# Reviewing a minibinder against a DoxX family membrane protein

An arginine stands out at this site, a long, positively charged side chain on a largely helical surface rich in leucine and alanine. It belongs to the target, a DoxX family membrane protein from Actinomycetes.

Target sequence: MIHPVKAAARLMLGSLFVMGGLNQLKDQTYTGGLLDEARQRYGLPEVAAPADLVRLNGAAMLTCGASLALGIAPRTSALALAALLQPTNVVGHAFWSMDDPRKAFVERNHFMSNVAISGGLLAVAAD

Starting minibinder, 93 residues: SMAEIWKEVFKELMEQFDEMLEKVEEFLENNPNASFLQLELEAHKLGFPVIKTTLSKIILEQIGEAVFEEFEEFAEDVEEQEEEAEEEIEALN

Structure prediction before any mutation:
Amino acid sequence: MIHPVKAAARLMLGSLFVMGGLNQLKDQTYTGGLLDEARQRYGLPEVAAPADLVRLNGAAMLTCGASLALGIAPRTSALALAALLQPTNVVGHAFWSMDDPRKAFVERNHFMSNVAISGGLLAVAAD
Amino acid sequence: SMAEIWKEVFKELMEQFDEMLEKVEEFLENNPNASFLQLELEAHKLGFPVIKTTLSKIILEQIGEAVFEEFEEFAEDVEEQEEEAEEEIEALN
């Protein structure tokens, strides 16, 4: 018997990544800029153009997010999404590196929300 | 060189992702009353073949045939589950 609460959780988690993936496929400028800032901040090598990395990440989130929402290979999808979310969180919500305390406060909340989302993904993967 | 080959494959892959987005946007325009489940099904149907092809090539070329065969079995299971999900979503309509 399908557990309706678990199915709702997968749908809710998966839908977030479908929408996020579509946004990244539509527009790489904002996220690509954040990647360039993170690359410079941490001294990371350029393995590909930032826009291409954003497109790859967007497509992976879209597909894995749809898979999770539909219950298709949900454990594998949840693990993949949790892995994809960690660099995204560090790149996009680096509150520890922000000078404006109001912006740092907002981004800390976004960062911690993604930590909570990761917890939900790991709970699905462990099921 | 191997680096030049991978740059060409990566370029073609990015073009496939752009085409995937265009088809998803066309689906949304042609189906304005589509449910989230219908959107998610369409996105999976368009995206999984691209990911499958890319991973199959990487696994066969960089890892080995035994792992490639295991991946192909996993991919077949995903495709079967996709068909089952499509049937369930159609039954709701």

The structures and binding effects described here, however plausible, were computed rather than measured.

In the starting model, binder helix 1 ran past that arginine, Arg55, and reached target Leu25 and Lys26. Helix 2 lay against target Ser15, Val18 and the stretch from Leu62 to Ile72, while helix 3 met target Ile72, Ala73 and Thr76. Every swap was made in the binder, and each variant was compared with the parent sequence, meaning the best design up to that point.

## 1. E25F

Swapping Glu25 on helix 1 for phenylalanine was predicted to diminish binding sharply. The glutamate had only grazed target Lys26, and the variant could not be placed reliably on the target. So faint a contact did not explain so large a loss. The parent sequence was kept.

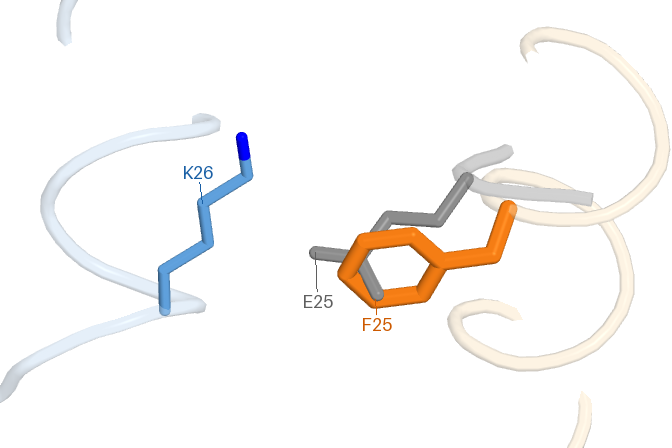
E25F laid onto the parent's pose near target Lys26, with the old side chain in gray, the new one in orange and the target's residues in blue. These views use one predicted model apiece and draw its polar contacts as dashes; the text counts only contacts that most of the models share.

## 2. E25A

Alanine at the same position was strongly disfavored by the calculation, and Glu25 stayed. Again no dependable binding arrangement emerged. With both a large and a small replacement faring badly, bulk alone seemed an unlikely cause. Losing the charge near target Lys26 may have mattered in this particular sequence, but the contacts offered little evidence.

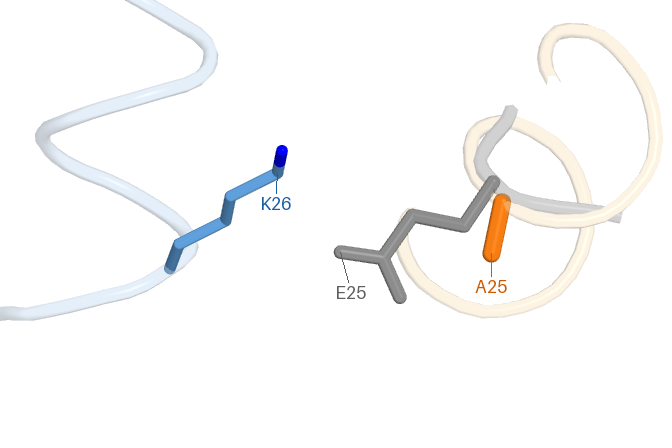
E25A laid onto the parent's pose, beside target Lys26.

## 3. E82R

The helix 3 swap E82R underperformed in silico and was dropped. Binder Glu82 had rested against target Ile72, whereas the arginine variant had no trustworthy placement. Reversing the charge may have disturbed this acidic stretch of the binder, although a contact with an uncharged isoleucine could not settle the matter.

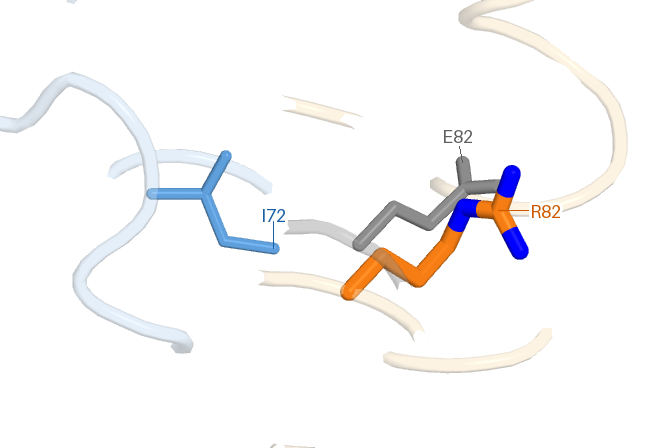
E82R shown with target Ile72.

## 4. E40L

Replacing Glu40 on helix 2 with leucine was predicted to boost binding. The glutamate had hydrogen-bonded to target Ser15 while lying against Val18 and Leu70. Leucine gave up the hydrogen bond, kept the nonpolar contacts and added target Ala66. Elsewhere, binder Met20 lost touch with target Ala59.

Burying a carboxylate among hydrocarbon side chains is costly because it must shed its water, and relief from that cost probably outweighed the lost bond. E40L entered the parent sequence.

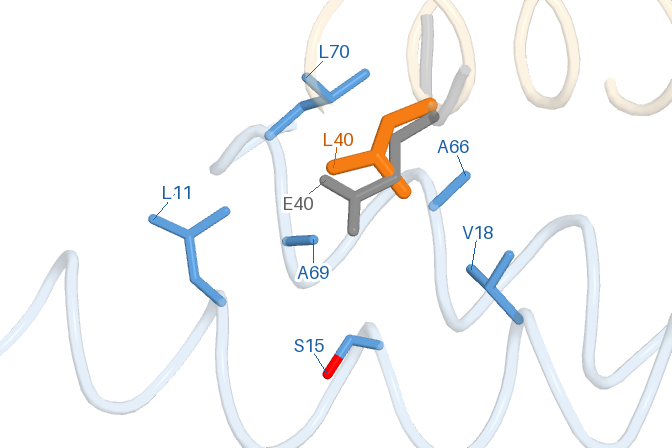
E40L among target Leu11, Ser15, Val18, Ala66, Ala69 and Leu70.

## 5. D18L

With D18L on helix 1, the design was expected to be a much weaker binder. Binder Asp18 had formed a salt bridge with target Arg55, and the leucine variant yielded no convincing complex. Unlike Glu40, this acid had an oppositely charged partner, which probably explained why a similar swap had the reverse effect. Asp18 was retained.

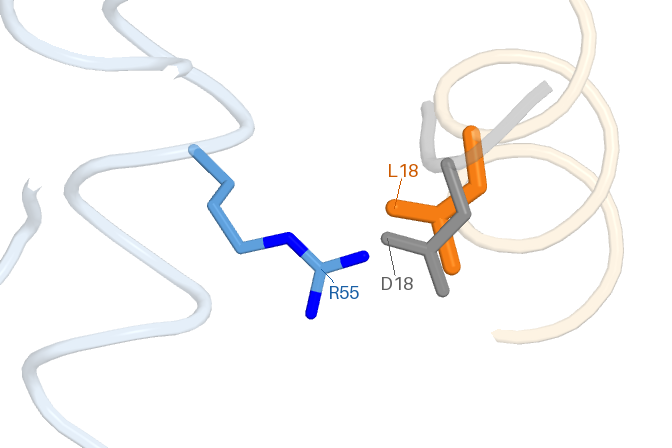
D18L laid onto the parent's pose, next to target Arg55.

## 6. F36I

The swap F36I on helix 2 left predicted binding about the same. The phenylalanine had leaned on target Ser15, while isoleucine made no persistent contact. Binder Met20 also regained its contact with target Ala59. An aromatic ring against a small polar side chain may have contributed little in this setting. The parent sequence kept Phe36.

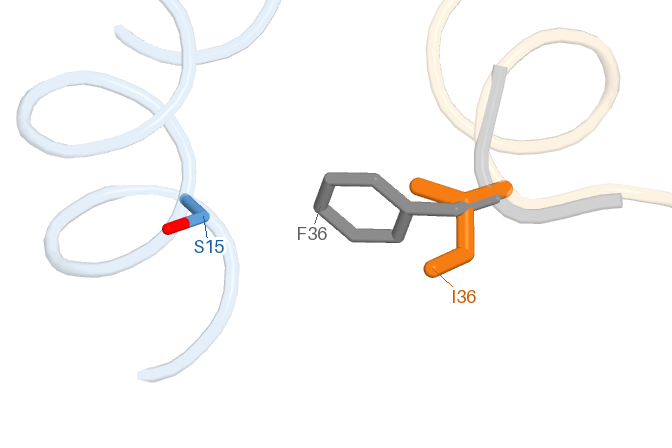
F36I shown with target Ser15.

## 7. G47K and V78F

Together, G47K on helix 2 and V78F on helix 3 underperformed badly in silico. Binder Gly47 had just brushed target Thr63, and Val78 had sat against target Ile72. The variant's position on the target was uncertain. Both swaps added bulk, and lysine added charge, so crowding was plausible, but neither could be blamed individually. Both were discarded.

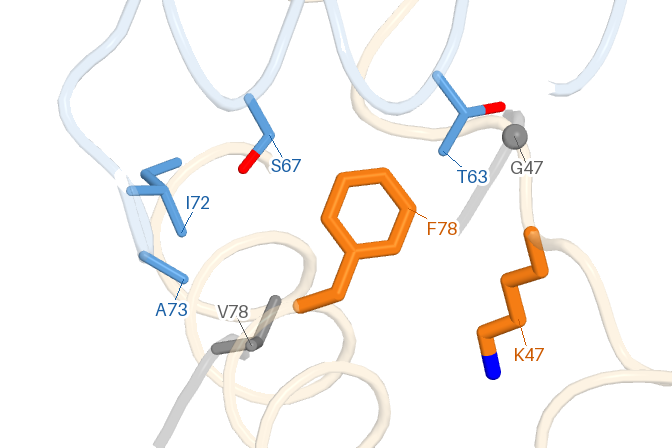
V78F and G47K with target Thr63, Ser67, Ile72 and Ala73.

## 8. I51L and Q81V

Pairing I51L on helix 2 with Q81V on helix 3 was heavily disfavored by the calculation, which found no reliable fit. Binder Ile51 had contacted target Thr63, while Gln81 had lain against Ile72 and hydrogen-bonded to the backbone of Ala73. A valine side chain cannot make that bond, and leucine branches differently from isoleucine, so either swap could have contributed. Neither was carried forward.

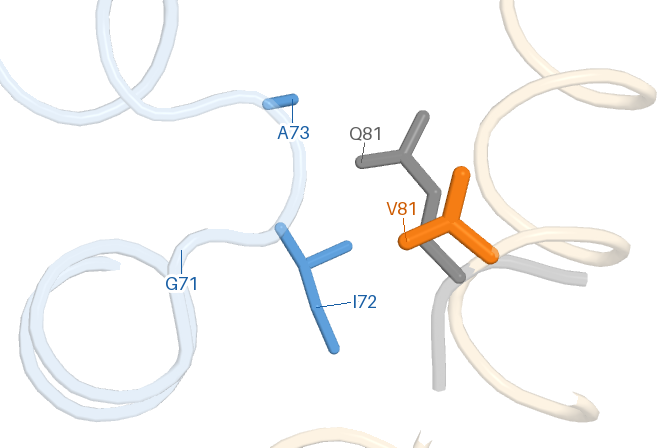
Q81V beside target Gly71, Ile72 and Ala73.

## 9. Q81Y

On its own, Q81Y was predicted to diminish binding greatly, and it was set aside. No well-defined complex remained from which to read the tyrosine's contacts. Tyrosine can form hydrogen bonds, but its rigid ring holds the polar group farther out than glutamine does. Together with the previous variant, this suggested that the target loop at Ile72 and Ala73 suited glutamine's reach and flexible amide.

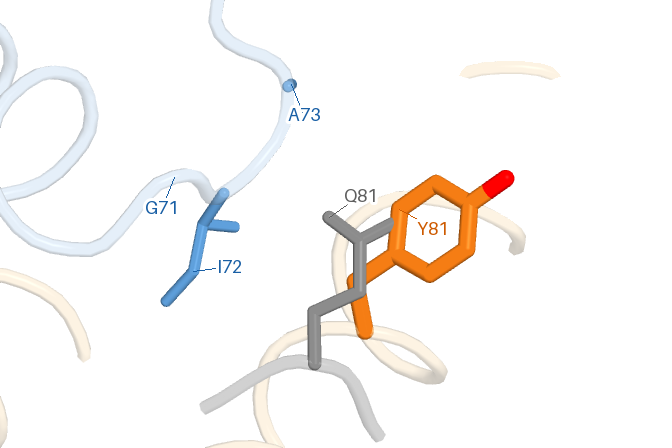
Q81Y beside target Gly71, Ile72 and Ala73.

## 10. M20A and V78E

The combination of M20A on helix 1 and V78E on helix 3 performed on a par with the parent sequence in silico. Alanine lost the contact that Met20 had made with target Leu62. Where Val78 had touched target Ile72, Glu78 met Ala73, Pro74 and Arg75. It formed a salt bridge with Arg75 and hydrogen bonds to the backbones of Arg75 and Thr76 and to the Thr76 side chain.

The binder also shifted. Its Lys7 reached target Val47, Phe48 met Ala73, and His44 gained a hydrogen bond to Ser67. Meanwhile, binder Phe74 left target Ala73, and Gln81 lost both Ile72 and its backbone hydrogen bond. The gains and losses apparently balanced, a reminder that new polar contacts need not bring a net benefit. Neither swap was adopted.

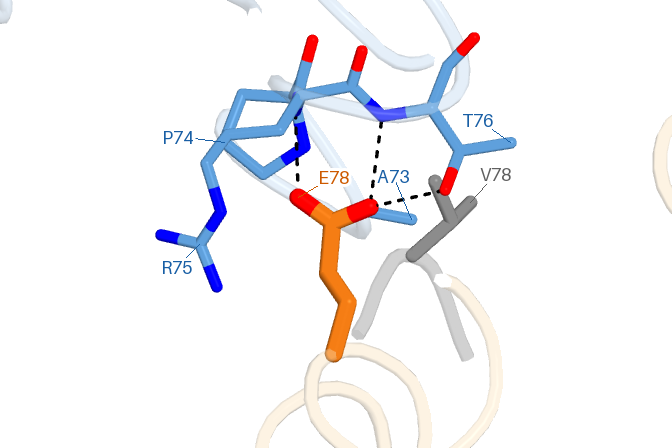
V78E with target Ala73, Pro74, Arg75 and Thr76, the old binder laid onto the new pose.

## 11. L21A and L28I

The helix 1 swaps L21A and L28I were jointly favored by the calculation. Binder Leu21 had contacted target Leu25 and Lys26, and alanine kept only Leu25. Leu28 had lacked a lasting partner, whereas Ile28 lightly touched target Leu22. Farther away, binder Glu82 lost its contact with target Ile72.

A smaller residue at position 21 may have let the helix settle more comfortably, but the contacts gave no clear explanation and the swaps were not tested separately. Both joined the parent sequence.

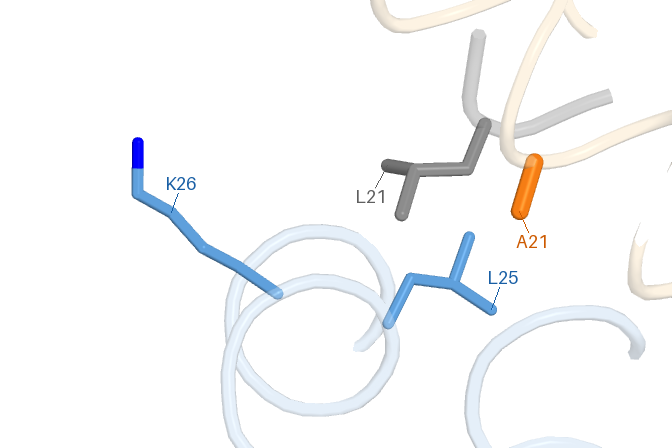
L21A shown with target Leu25 and Lys26.

## 12. L39F

Introducing L39F on helix 2 made no appreciable difference to predicted binding. Leucine had only skimmed target Leu22, while phenylalanine pressed against Val18, Leu22 and Leu62. The contacts did not reveal why this broader nonpolar coverage brought no gain. Leu39 remained.

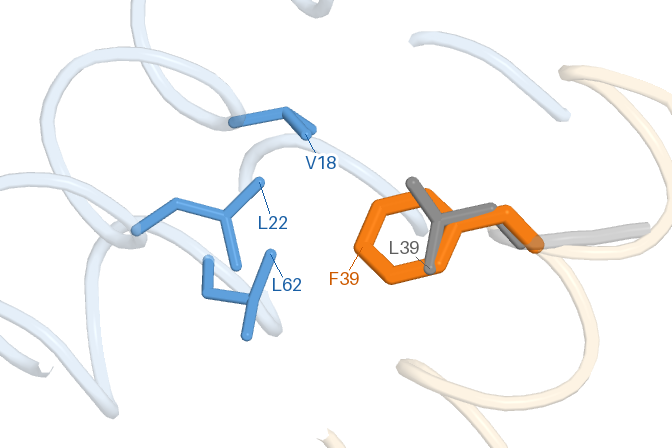
L39F among target Val18, Leu22 and Leu62.

## 13. I28V

Shortening Ile28 on helix 1 to valine gave a variant expected to be a weaker binder. The light contact with target Leu22 was no longer sustained. Both residues branch close to the backbone, so isoleucine's extra carbon probably supplied useful reach. Leucine had not held that contact either, suggesting that shape mattered alongside size. Ile28 was kept.

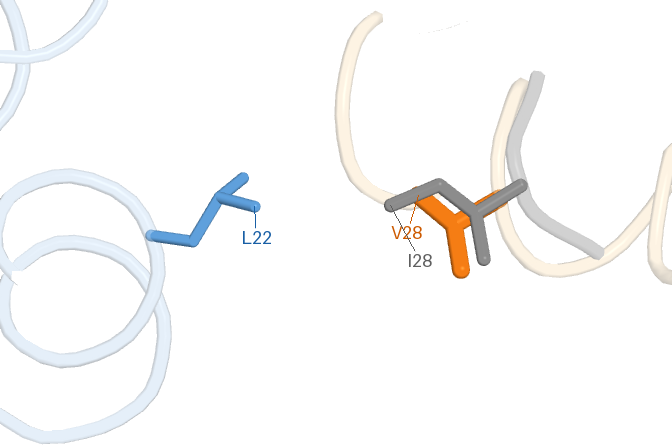
I28V near target Leu22.

## 14. E25F

The swap E25F, now made alongside E40L, L21A and L28I, outperformed the parent sequence in silico. Binder Glu25 had made only glancing contact with target Leu25 and Lys26. Phenylalanine settled against both and also against Leu22, a patch where leucines and the hydrocarbon stem of lysine could suit an aromatic ring.

This same swap had been strongly disfavored in variant 1, so its effect depended on the surrounding sequence. Positions 21 and 28 lie about a helical turn to either side, and the swaps there may have made room for the ring, though a role for E40L could not be excluded. Phe25 was carried forward.

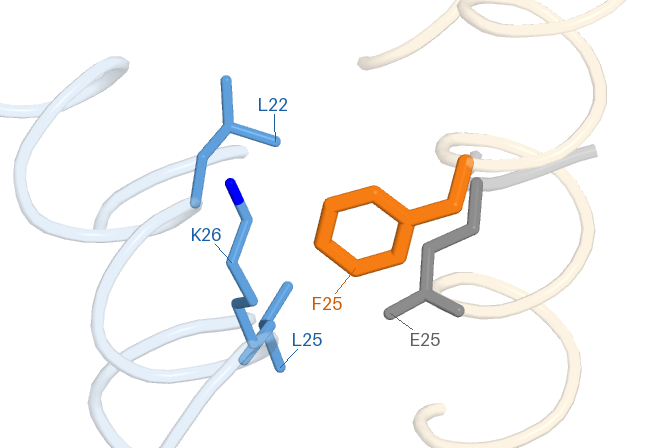
E25F with target Leu22, Leu25 and Lys26.

## 15. F36L and E82I

Combining F36L on helix 2 with E82I on helix 3 was predicted to diminish binding severely. In the parent's model, binder Phe36 had covered target Ser15 and Val18, and Glu82 was back against Ile72. The variant could not be positioned with confidence. The earlier tolerance of F36I and the loss with E82R cast some suspicion on position 82, but those were different swaps in different backgrounds. The parent sequence stood.

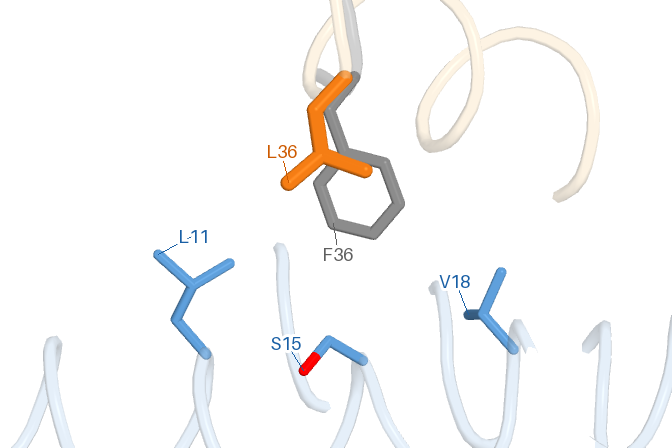
F36L near target Leu11, Ser15 and Val18.

## 16. L40I

Exchanging Leu40 on helix 2 for isoleucine was neither favored nor disfavored by the calculation. Isoleucine kept the contacts with target Val18, Ala66 and Leu70 but lost Ala69, while binder His44 picked up target Ala66. The patch appeared to accept either branched hydrocarbon, and Leu40 stayed.

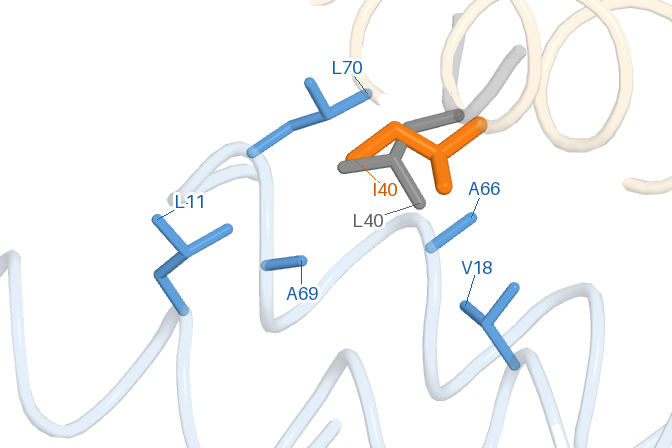
L40I among target Leu11, Val18, Ala66, Ala69 and Leu70.

## The resulting design and the target's preferences

The best design overall was variant 14, carrying L21A, E25F, L28I and E40L. It far outperformed the start in silico, and its interface was modelled with confidence.

Final sequence: SMAEIWKEVFKELMEQFDEMAEKVFEFIENNPNASFLQLLLEAHKLGFPVIKTTLSKIILEQIGEAVFEEFEEFAEDVEEQEEEAEEEIEALN

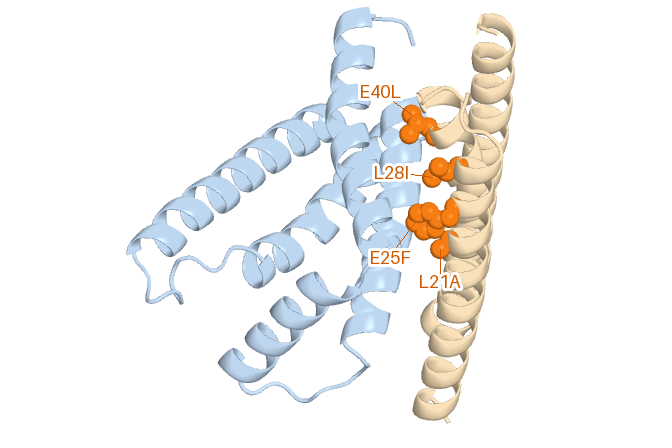
The whole final complex, with the target in pale blue, the binder in pale orange and the side chains that differ from the start as orange spheres.

The predictions favored a mostly nonpolar binding face with a few well-matched polar groups. On helix 1, that meant an acidic Asp18 opposite target Arg55, and a small Ala21, an aromatic Phe25 and a branched Ile28 around target Leu22, Leu25 and Lys26. The ring was favored only after the other swaps were in place. On helix 2, leucine or isoleucine at position 40 suited target Val18, Ala66 and Leu70. On helix 3, glutamine was preferred at position 81, where it reached the target backbone at Ala73, although a shifted arrangement with Glu78 did about as well without that bond.

Other contacts completed the modelled interface without being tested individually. Binder Phe10, Leu13, Met14 and Phe17 covered the target helix from Asp52 to Ala59, Val24 and Ala43 met Leu62, and Ile51 met Thr63. Binder His44 lay against target Ser67 and Ile72, and Phe74 against Ala73 and Thr76.

The calculations argued against leucine at binder position 18, valine at 28, tyrosine at 81 and arginine at 82, and against the pairs G47K with V78F, I51L with Q81V, and F36L with E82I. Extra contact alone, as with Phe39, earned nothing. They favored covering the target's nonpolar patches with side chains that fit their neighbors, while keeping the acid paired with Arg55.